The target is a DUF6922 domain-containing protein from a Deltaproteobacteria bacterium.

Target sequence: MIKPETIPDHILRCFWSYDLTKLDLDRHKNFIITQVLNYGDWQGVKWLYENYSEDDLKQVIKEPRRGLWFKRALNFWLTVLEIDLPPKEFDRATFR

Starting minibinder: QSYPDQALQLAKEQVAQGKFDVEKIRAVVAEFLKQYTPEESAEAVKELDRAFKKLDRKLAEAETVEEKKMIMLQGTMRIAQIMLKLEKAKREQ

Predicted structure:
């Protein structure tokens, strides 16, 4: 369970349309990492490293969920973390 | 302002000015590493060396200013992440 008083403002912005009191760091790991990498800034990335391992981040972007990603964000993180993703998987994961 | 913050801010300032001076980023990392023994930082130093070599190579290969800007930001982001991992590992000892 994410404790509301421990959530920095820059993380709150990544989830502005969601009830954060219902998010669980372990249960919703994929969703939380996806949202922060898509919408967040460097402060969001630092928060991810405090709560997850780098392997957790890599596993999320190796199997990106359908339609959840901005193309620029997914391409950026694949490059930074040196993950190869087949073109059809990239297209399936991104919108626009 | 932490050293990972400084590295990334410097990269952003540089690309905004059309500059790509990796040596300024190296200087920030050098100051950061003074906080650790060689044993504590051994893995991070290996990752950082590889990251800087890749950054230098990709900047030299880039054909446009826009490519160089993205390469600088991506490379410095990786460097900042390596620094964060070392900070976390030390804190959890």
């Amino acid at each position: 369970m994410i404790k509301p008083e421990t959530i920095p403002d820059h993380i709150l912005r990544c989830f502005w349309s969601y009830d954060l009191t219902k998010l669980d760091l372990d249960r919703h790991k994929n969703f939380i990492i996806t949202q922060v990498l898509n919408y967040g800034d460097w402060q969001g990335v630092k928060w991810l490293y405090e709560n997850y391992s780098e392997d957790d981040l890599k596993q999320v972007i190796k199997e990106p969920r359908r339609g959840l990603w901005f193309k620029r964000a997914l391409n950026f993180w694949l490059t930074v973390l040196e993950i190869d993703l087949p073109p059809k998987e990239f297209d399936r994961a991104t919108f626009r | 302002q932490s050293y990972p913050d400084q590295a990334l801010q410097l990269a952003k300032e540089q690309v905004a000015q059309g500059k790509f001076d990796v040596e300024k980023i190296r200087a920030v990392v050098a100051e950061f590493l003074k906080q650790y023994t060689p044993e504590e930082s051994a893995e991070a130093v290996k990752e950082l060396d590889r990251a800087f070599k890749k950054l230098d190579r990709k900047l030299a290969e880039a054909e446009t200013v826009e490519e160089k800007k993205m390469i600088m930001l991506q490379g410095t982001m990786r460097i900042a992440q390596i620094m964060l991992k070392l900070e976390k590992a030390k804190r959890e000892q």

All structures and binding effects here are computational predictions, with no experimental measurements behind them.

## Trial 1: R91Y

What does R91Y, near the end of the binder's fourth helix, do to the starting design, our first reference? It ranks worse. Arg91 forms a salt bridge with the target's Glu50, whereas the uncharged tyrosine finds no lasting partner. Losing that charge pair probably explains the drop.

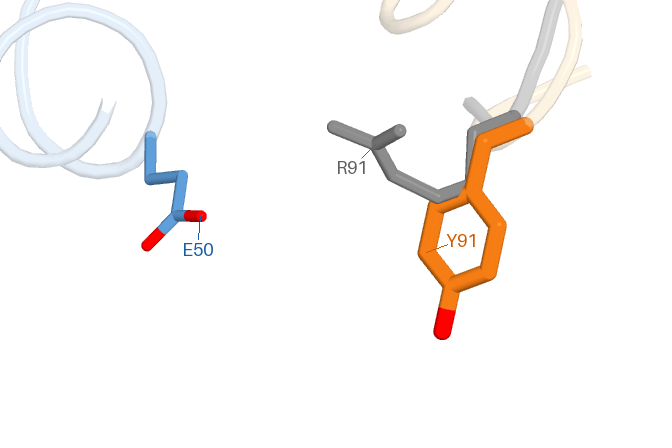
R91Y beside the target's Glu50, with the old side chain in gray, the new one in orange and target residues in blue. Here and below, any dashes link polar atoms that lie close in one sampled model; the text counts only contacts that most of the models share.

## Trial 2: P4I

How does P4I fare at the start of the binder's first helix? Predicted affinity falls sharply. Pro4 rests against the target's Trp42, and with isoleucine the binder cannot be placed reliably. Both residues are nonpolar, so proline's compact ring or its hold on the backbone may be what matters.

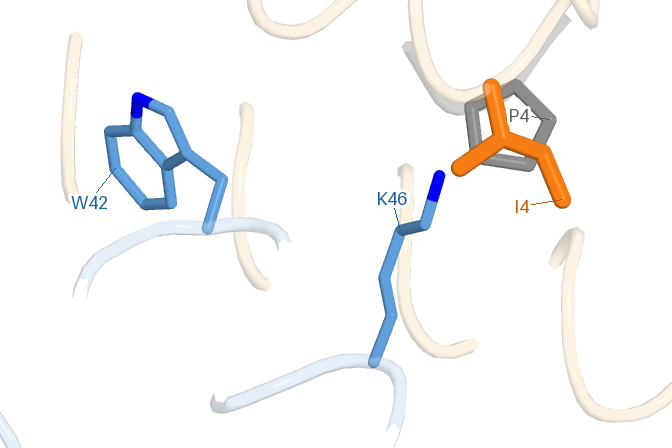
P4I near the target's Trp42 and Lys46.

## Trial 3: K88E

What follows when K88E reverses a charge on the fourth helix? The result is a predicted loss. Lys88 donates hydrogen bonds to the target's backbone at Tyr49 and Tyr52. Glutamate cannot do this, and it lies against the target's Glu50, where like charges probably repel. The salt bridge from the binder's Arg91 to Glu50 also disappears.

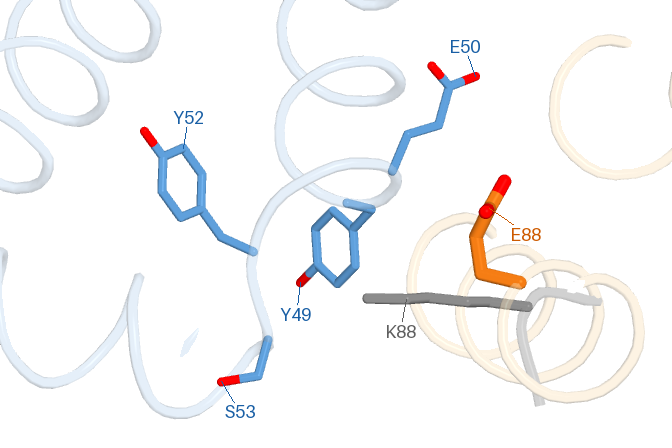
K88E with the target's Tyr49, Glu50 and Tyr52.

## Trial 4: M77W

What does a larger side chain, M77W, do midway along the fourth helix? The design ranks far worse. Met77 nestles among the target's Trp42, Phe76, Trp77 and Val80, while the variant has no dependable pose. A flexible methionine can follow the contours of this hydrophobic patch, and a broad, rigid indole probably cannot.

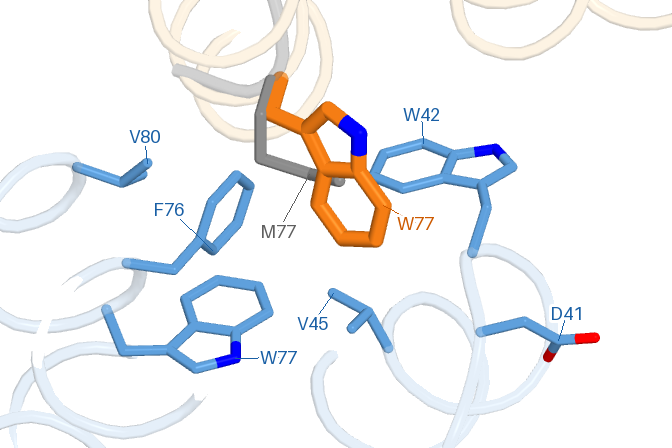
M77W among the target's Trp42, Phe76, Trp77 and Val80.

## Trial 5: K85F

How does the fourth helix respond to K85F? The predicted loss is large. Lys85 lies against the target's Tyr49 and Glu54 and forms a salt bridge with the latter. Phenylalanine offers nonpolar surface but no charge, which may be why no convincing complex emerges.

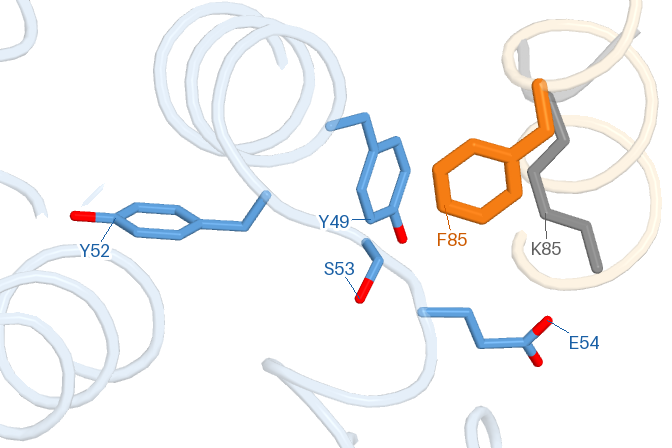
K85F near the target's Tyr49 and Glu54.

## Trial 6: D5N+K85S

What if D5N+K85S puts neutral polar residues on the first and fourth helices? Predicted affinity falls steeply. In the reference, Asp5 hydrogen-bonds to the target's Trp42 and pairs with its Lys46, while Lys85 pairs with its Glu54. Neither new residue can form a salt bridge, and the pose becomes uncertain. This trial cannot divide the blame between them.

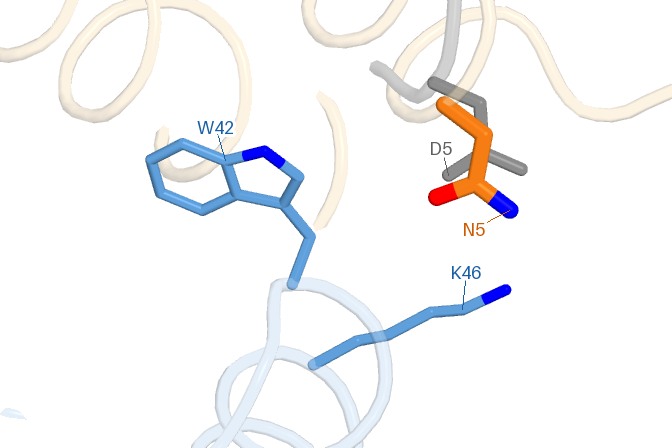
D5N, one of the paired replacements, near the target's Trp42 and Lys46.

## Trial 7: K54R+A80E

Where does K54R+A80E, on the third and fourth helices, leave the design? It ranks far worse, with no trustworthy pose. The binder's Lys54 pairs with the target's Glu82, and its Ala80 touches the target's Trp42. Arginine keeps the positive charge, whereas glutamate brings bulk and charge to a close nonpolar contact. A80E is therefore the likelier cause, though it is not tested alone.

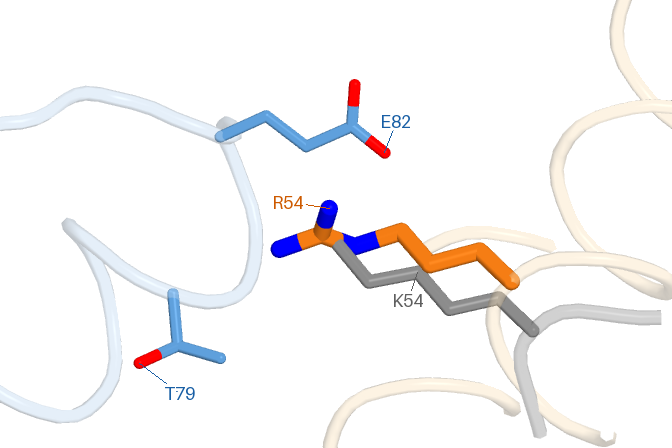
K54R, one of the paired replacements, near the target's Thr79 and Glu82.

## Trial 8: D5N

What does D5N do by itself? It brings a large predicted loss, and the binder's position is again unresolved. Asparagine is close to aspartate in size and can still hydrogen-bond, but it cannot form the salt bridge to the target's Lys46. The negative charge appears to matter, and this replacement could alone account for trial 6.

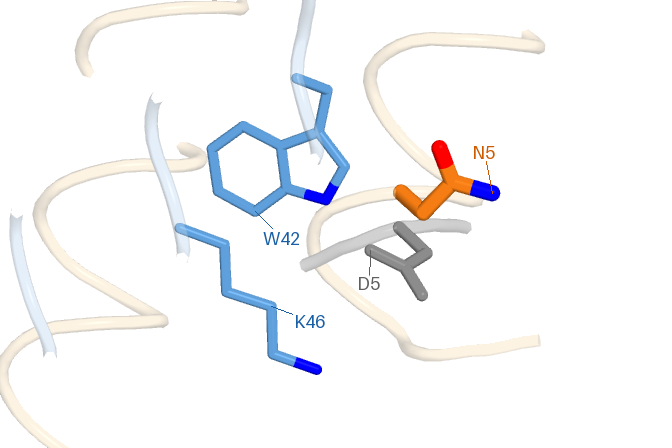
D5N beside the target's Trp42 and Lys46.

## Trial 9: R78Q

How does R78Q on the fourth helix compare with the reference? It ranks far worse. Arg78 pairs with the target's Glu54 and leans on Val80, though it also sits near the like-charged Lys58. Glutamine instead hydrogen-bonds to the target's Glu82 and Val80 backbone, and the binder's Gln81 gains a hydrogen bond to Glu54.

Meanwhile, the binder's Gln74 and Lys85 lose their packing on the target's Val80 and Tyr49, respectively. The new hydrogen bonds apparently cannot make up for the lost salt bridge and packing.

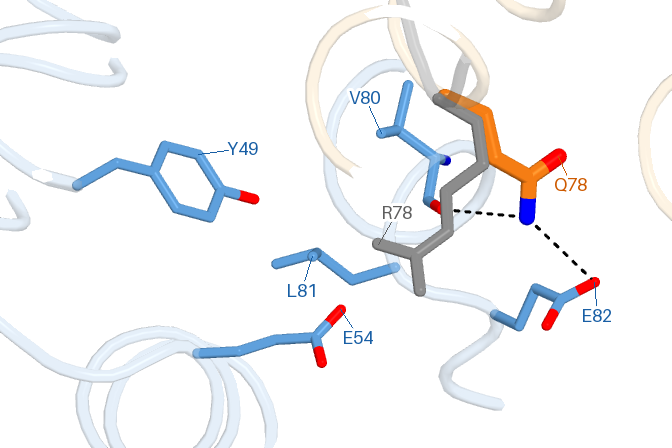
R78Q with the target's Glu54, Val80 and Glu82.

## Trial 10: Q14M

What comes of Q14M in the first helix? Predicted affinity rises, and this design becomes the reference. Neither glutamine nor methionine keeps in touch with the target, so the contacts do not explain the result. An effect on the binder's own packing is one possibility.

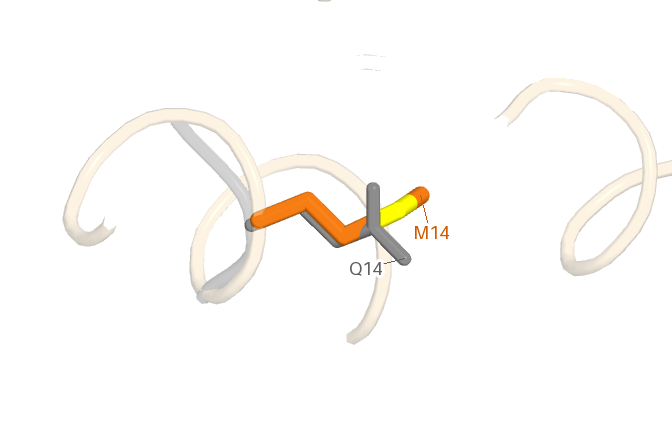
Q14M, with no target residue close enough to be drawn.

## Trial 11: L84K

What happens when L84K adds a charge to the fourth helix? A large predicted loss follows, and the complex cannot be modelled with confidence. Leu84 fits against the target's Trp42, Lys46 and Tyr49. Lysine would put a positive charge between aromatic rings and near another lysine, probably a poor setting for it.

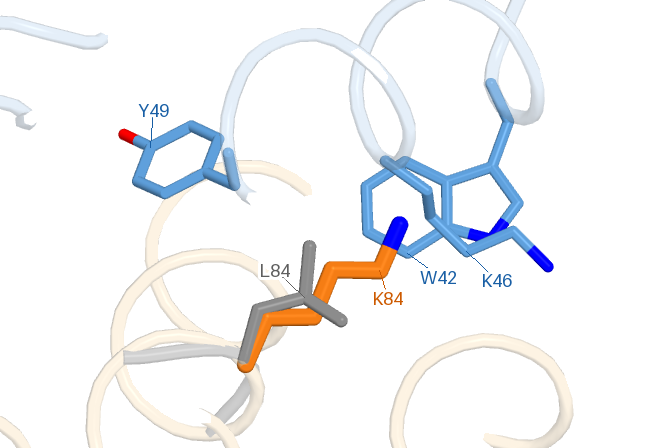
L84K laid onto the earlier design's pose, with the target's Trp42, Lys46 and Tyr49.

## Trial 12: Q81F

How does an aromatic ring fare with Q81F, also on the fourth helix? The design ranks far worse. Gln81 touches and hydrogen-bonds to the target's Tyr49. Phenylalanine gives this up and reaches the target's Trp42, Val45, Trp77, Val80 and Leu81, while the binder's Lys85 loses its packing against Glu54. Despite the wider hydrophobic contact, the ring may be too bulky for the helix to sit as before.

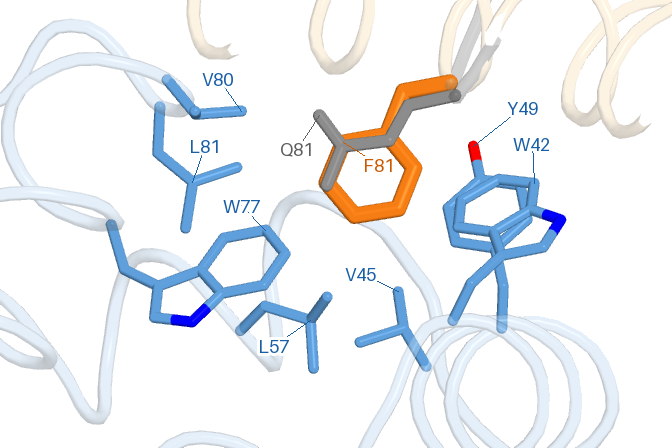
Q81F among the target's Trp42, Val45, Tyr49, Trp77, Val80 and Leu81.

## Trial 13: R91Q

What does R91Q do at the position tested in trial 1? Predicted affinity falls a long way. Glutamine is polar, but it holds no steady contact in place of Arg91's salt bridge to the target's Glu50. Both neutral replacements thus point to a need for positive charge, though the contacts do not explain why this one costs more.

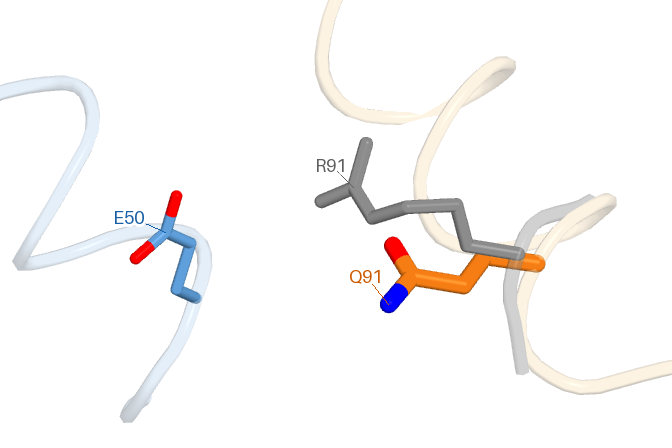
R91Q near the target's Glu50.

## Trial 14: L10I

What about L10I, a swap of isomers in the first helix? It ranks worse. Neither residue has a persistent contact with the target, so the interface offers no explanation. Isoleucine branches closer to the backbone and may suit the helix less well.

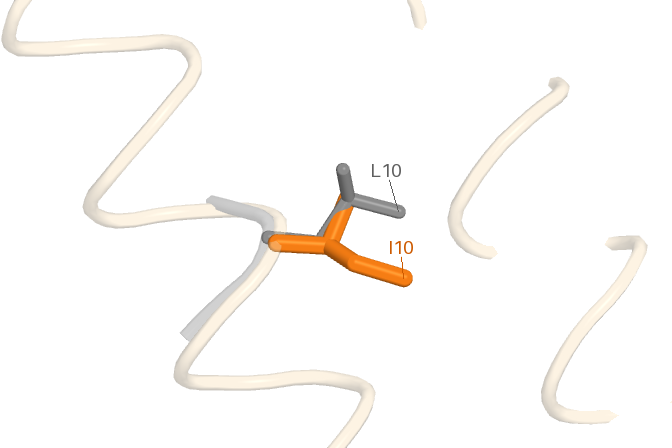
L10I, with no target residue close enough to be drawn.

## Trial 15: Q17N+K54R

How does Q17N+K54R, on the first and third helices, turn out? It gives a predicted gain, and both replacements join Q14M in the reference. Position 17 makes no steady target contact before or after. The binder's Arg54 keeps lysine's salt bridge to the target's Glu82, now also packs against it, and hydrogen-bonds to the backbone of the target's Thr79.

Arginine's broad guanidinium group could explain the gain, but neither replacement is isolated. The result does add to the suspicion of A80E in trial 7.

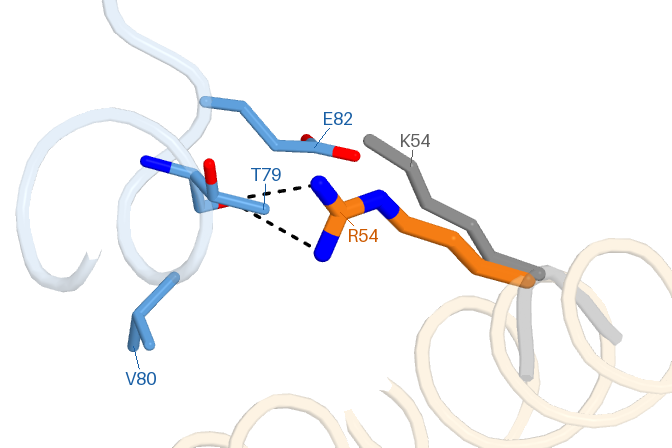
K54R, one of the paired replacements, with the target's Thr79, Val80 and Glu82.

## Trial 16: D5Q

What does a longer side chain do in D5Q? The predicted loss is large. Glutamine touches the target's Trp42 but lacks aspartate's hydrogen bond to it and its salt bridge to Lys46. The binder's Arg91 also parts from the target's Glu50. As with asparagine, an amide seems a poor substitute for the carboxylate.

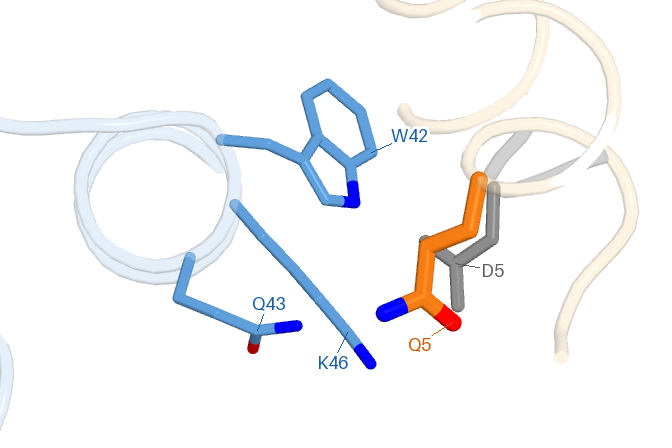
D5Q beside the target's Trp42 and Lys46.

## Trial 17: K85A

What is the effect of trimming a side chain with K85A? Predicted affinity falls sharply. Alanine keeps neither lysine's packing on the target's Tyr49 and Glu54 nor its salt bridge. The binder's Arg78 also moves away from the target's Val80 and Lys58, and its Leu84 from Trp42. Together with K85F, this suggests that a long, positive side chain helps seat the helix.

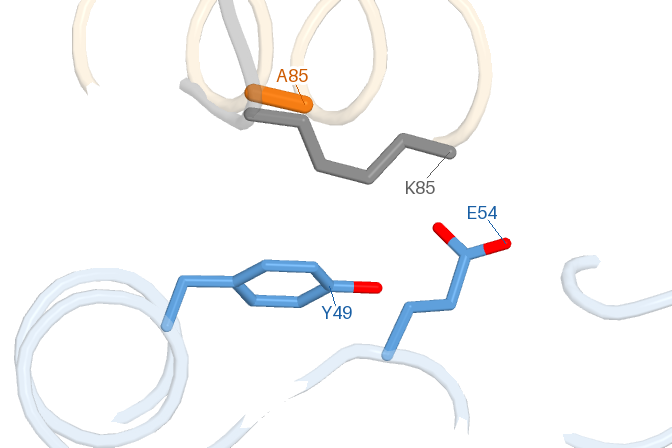
K85A near the target's Tyr49 and Glu54.

## Trial 18: Q81V

How does Q81V fare at the position tested in trial 12? It ranks better and is carried into the reference. Valine gives up glutamine's hydrogen bond to the target's Tyr49 but still packs against it, and the binder's Lys88 gains a hydrogen bond to the backbone of the target's Glu50. Set beside phenylalanine, this suggests that a compact nonpolar residue lets the helix settle where a large one interferes.

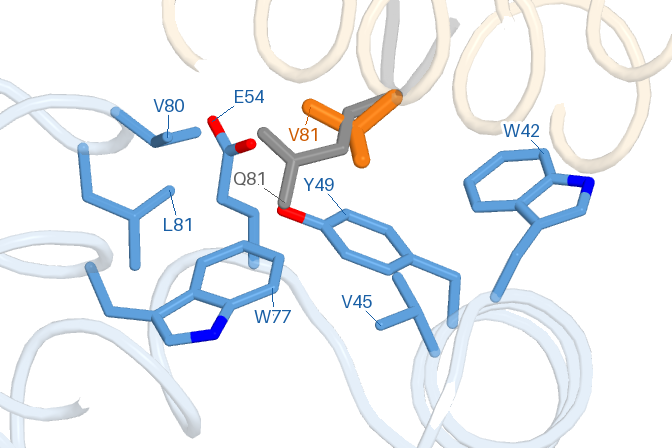
Q81V with the target's Tyr49 and nearby Val45, Trp77 and Val80.

## Trial 19: L73Y

What does L73Y do earlier in the fourth helix? Predicted affinity is essentially unchanged, so the reference keeps leucine. Leu73 only grazes the target's Phe76. Tyrosine packs against that ring, but the binder's Met70 loses its own contact with it, and the two effects may cancel.

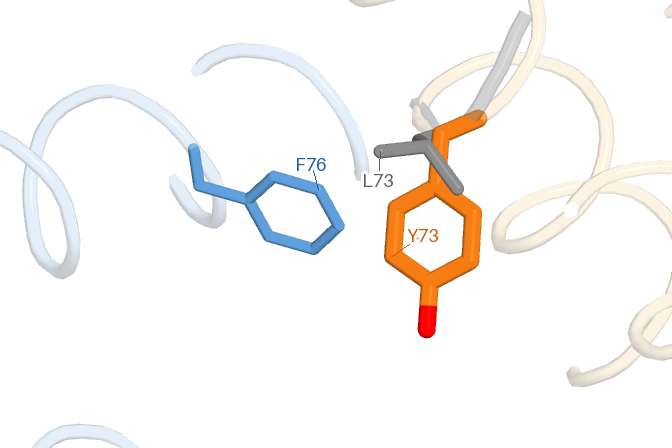
L73Y beside the target's Phe76.

## What the predictions favor

The best design carries Q14M+Q17N+K54R+Q81V. It ranks far better than the start, and its interface is predicted with confidence.

Final sequence: QSYPDQALQLAKEMVANGKFDVEKIRAVVAEFLKQYTPEESAEAVKELDRAFKRLDRKLAEAETVEEKKMIMLQGTMRIAVIMLKLEKAKREQ

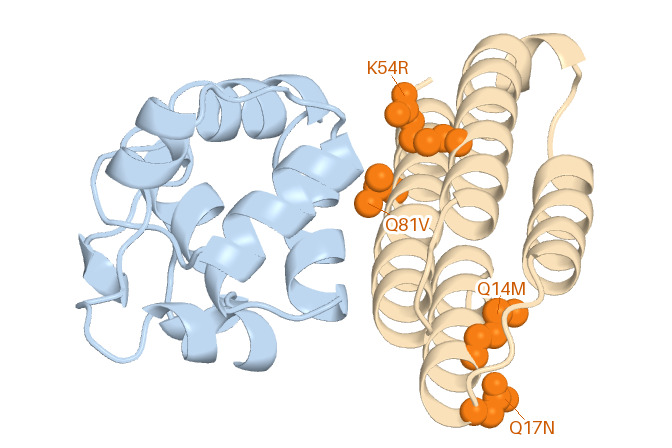
The final complex, with the target in pale blue, the binder in pale orange and side chains that differ from the start as orange spheres.

The predictions favor closely fitted nonpolar side chains over the target's Trp42, Tyr49, Phe76, Trp77 and Val80. The binder supplies a flexible Met77, a compact Val81 and Leu84, along with Pro4 and a small Ala80 against Trp42. Its Leu8, Met70 and Gln74 also pack on this surface but are not varied.

Around that patch, the predictions favor complementary charges. The binder's Asp5 meets the target's Lys46, its Arg78 and Lys85 meet Glu54, its Arg91 meets Glu50, and its Arg50 and Arg54 meet Glu82. The binder's Lys88 adds hydrogen bonds to the target's backbone at Tyr49, Glu50 and Tyr52. Away from the interface, methionine at binder position 14 and leucine at 10 are preferred, for reasons the contacts do not reveal.

The replacements to avoid, by these predictions, are large rings at binder positions 77 and 81, isoleucine at 4, a charge at 84 and probably 80, an acid at 88, and neutral residues at 5, 78, 85 or 91.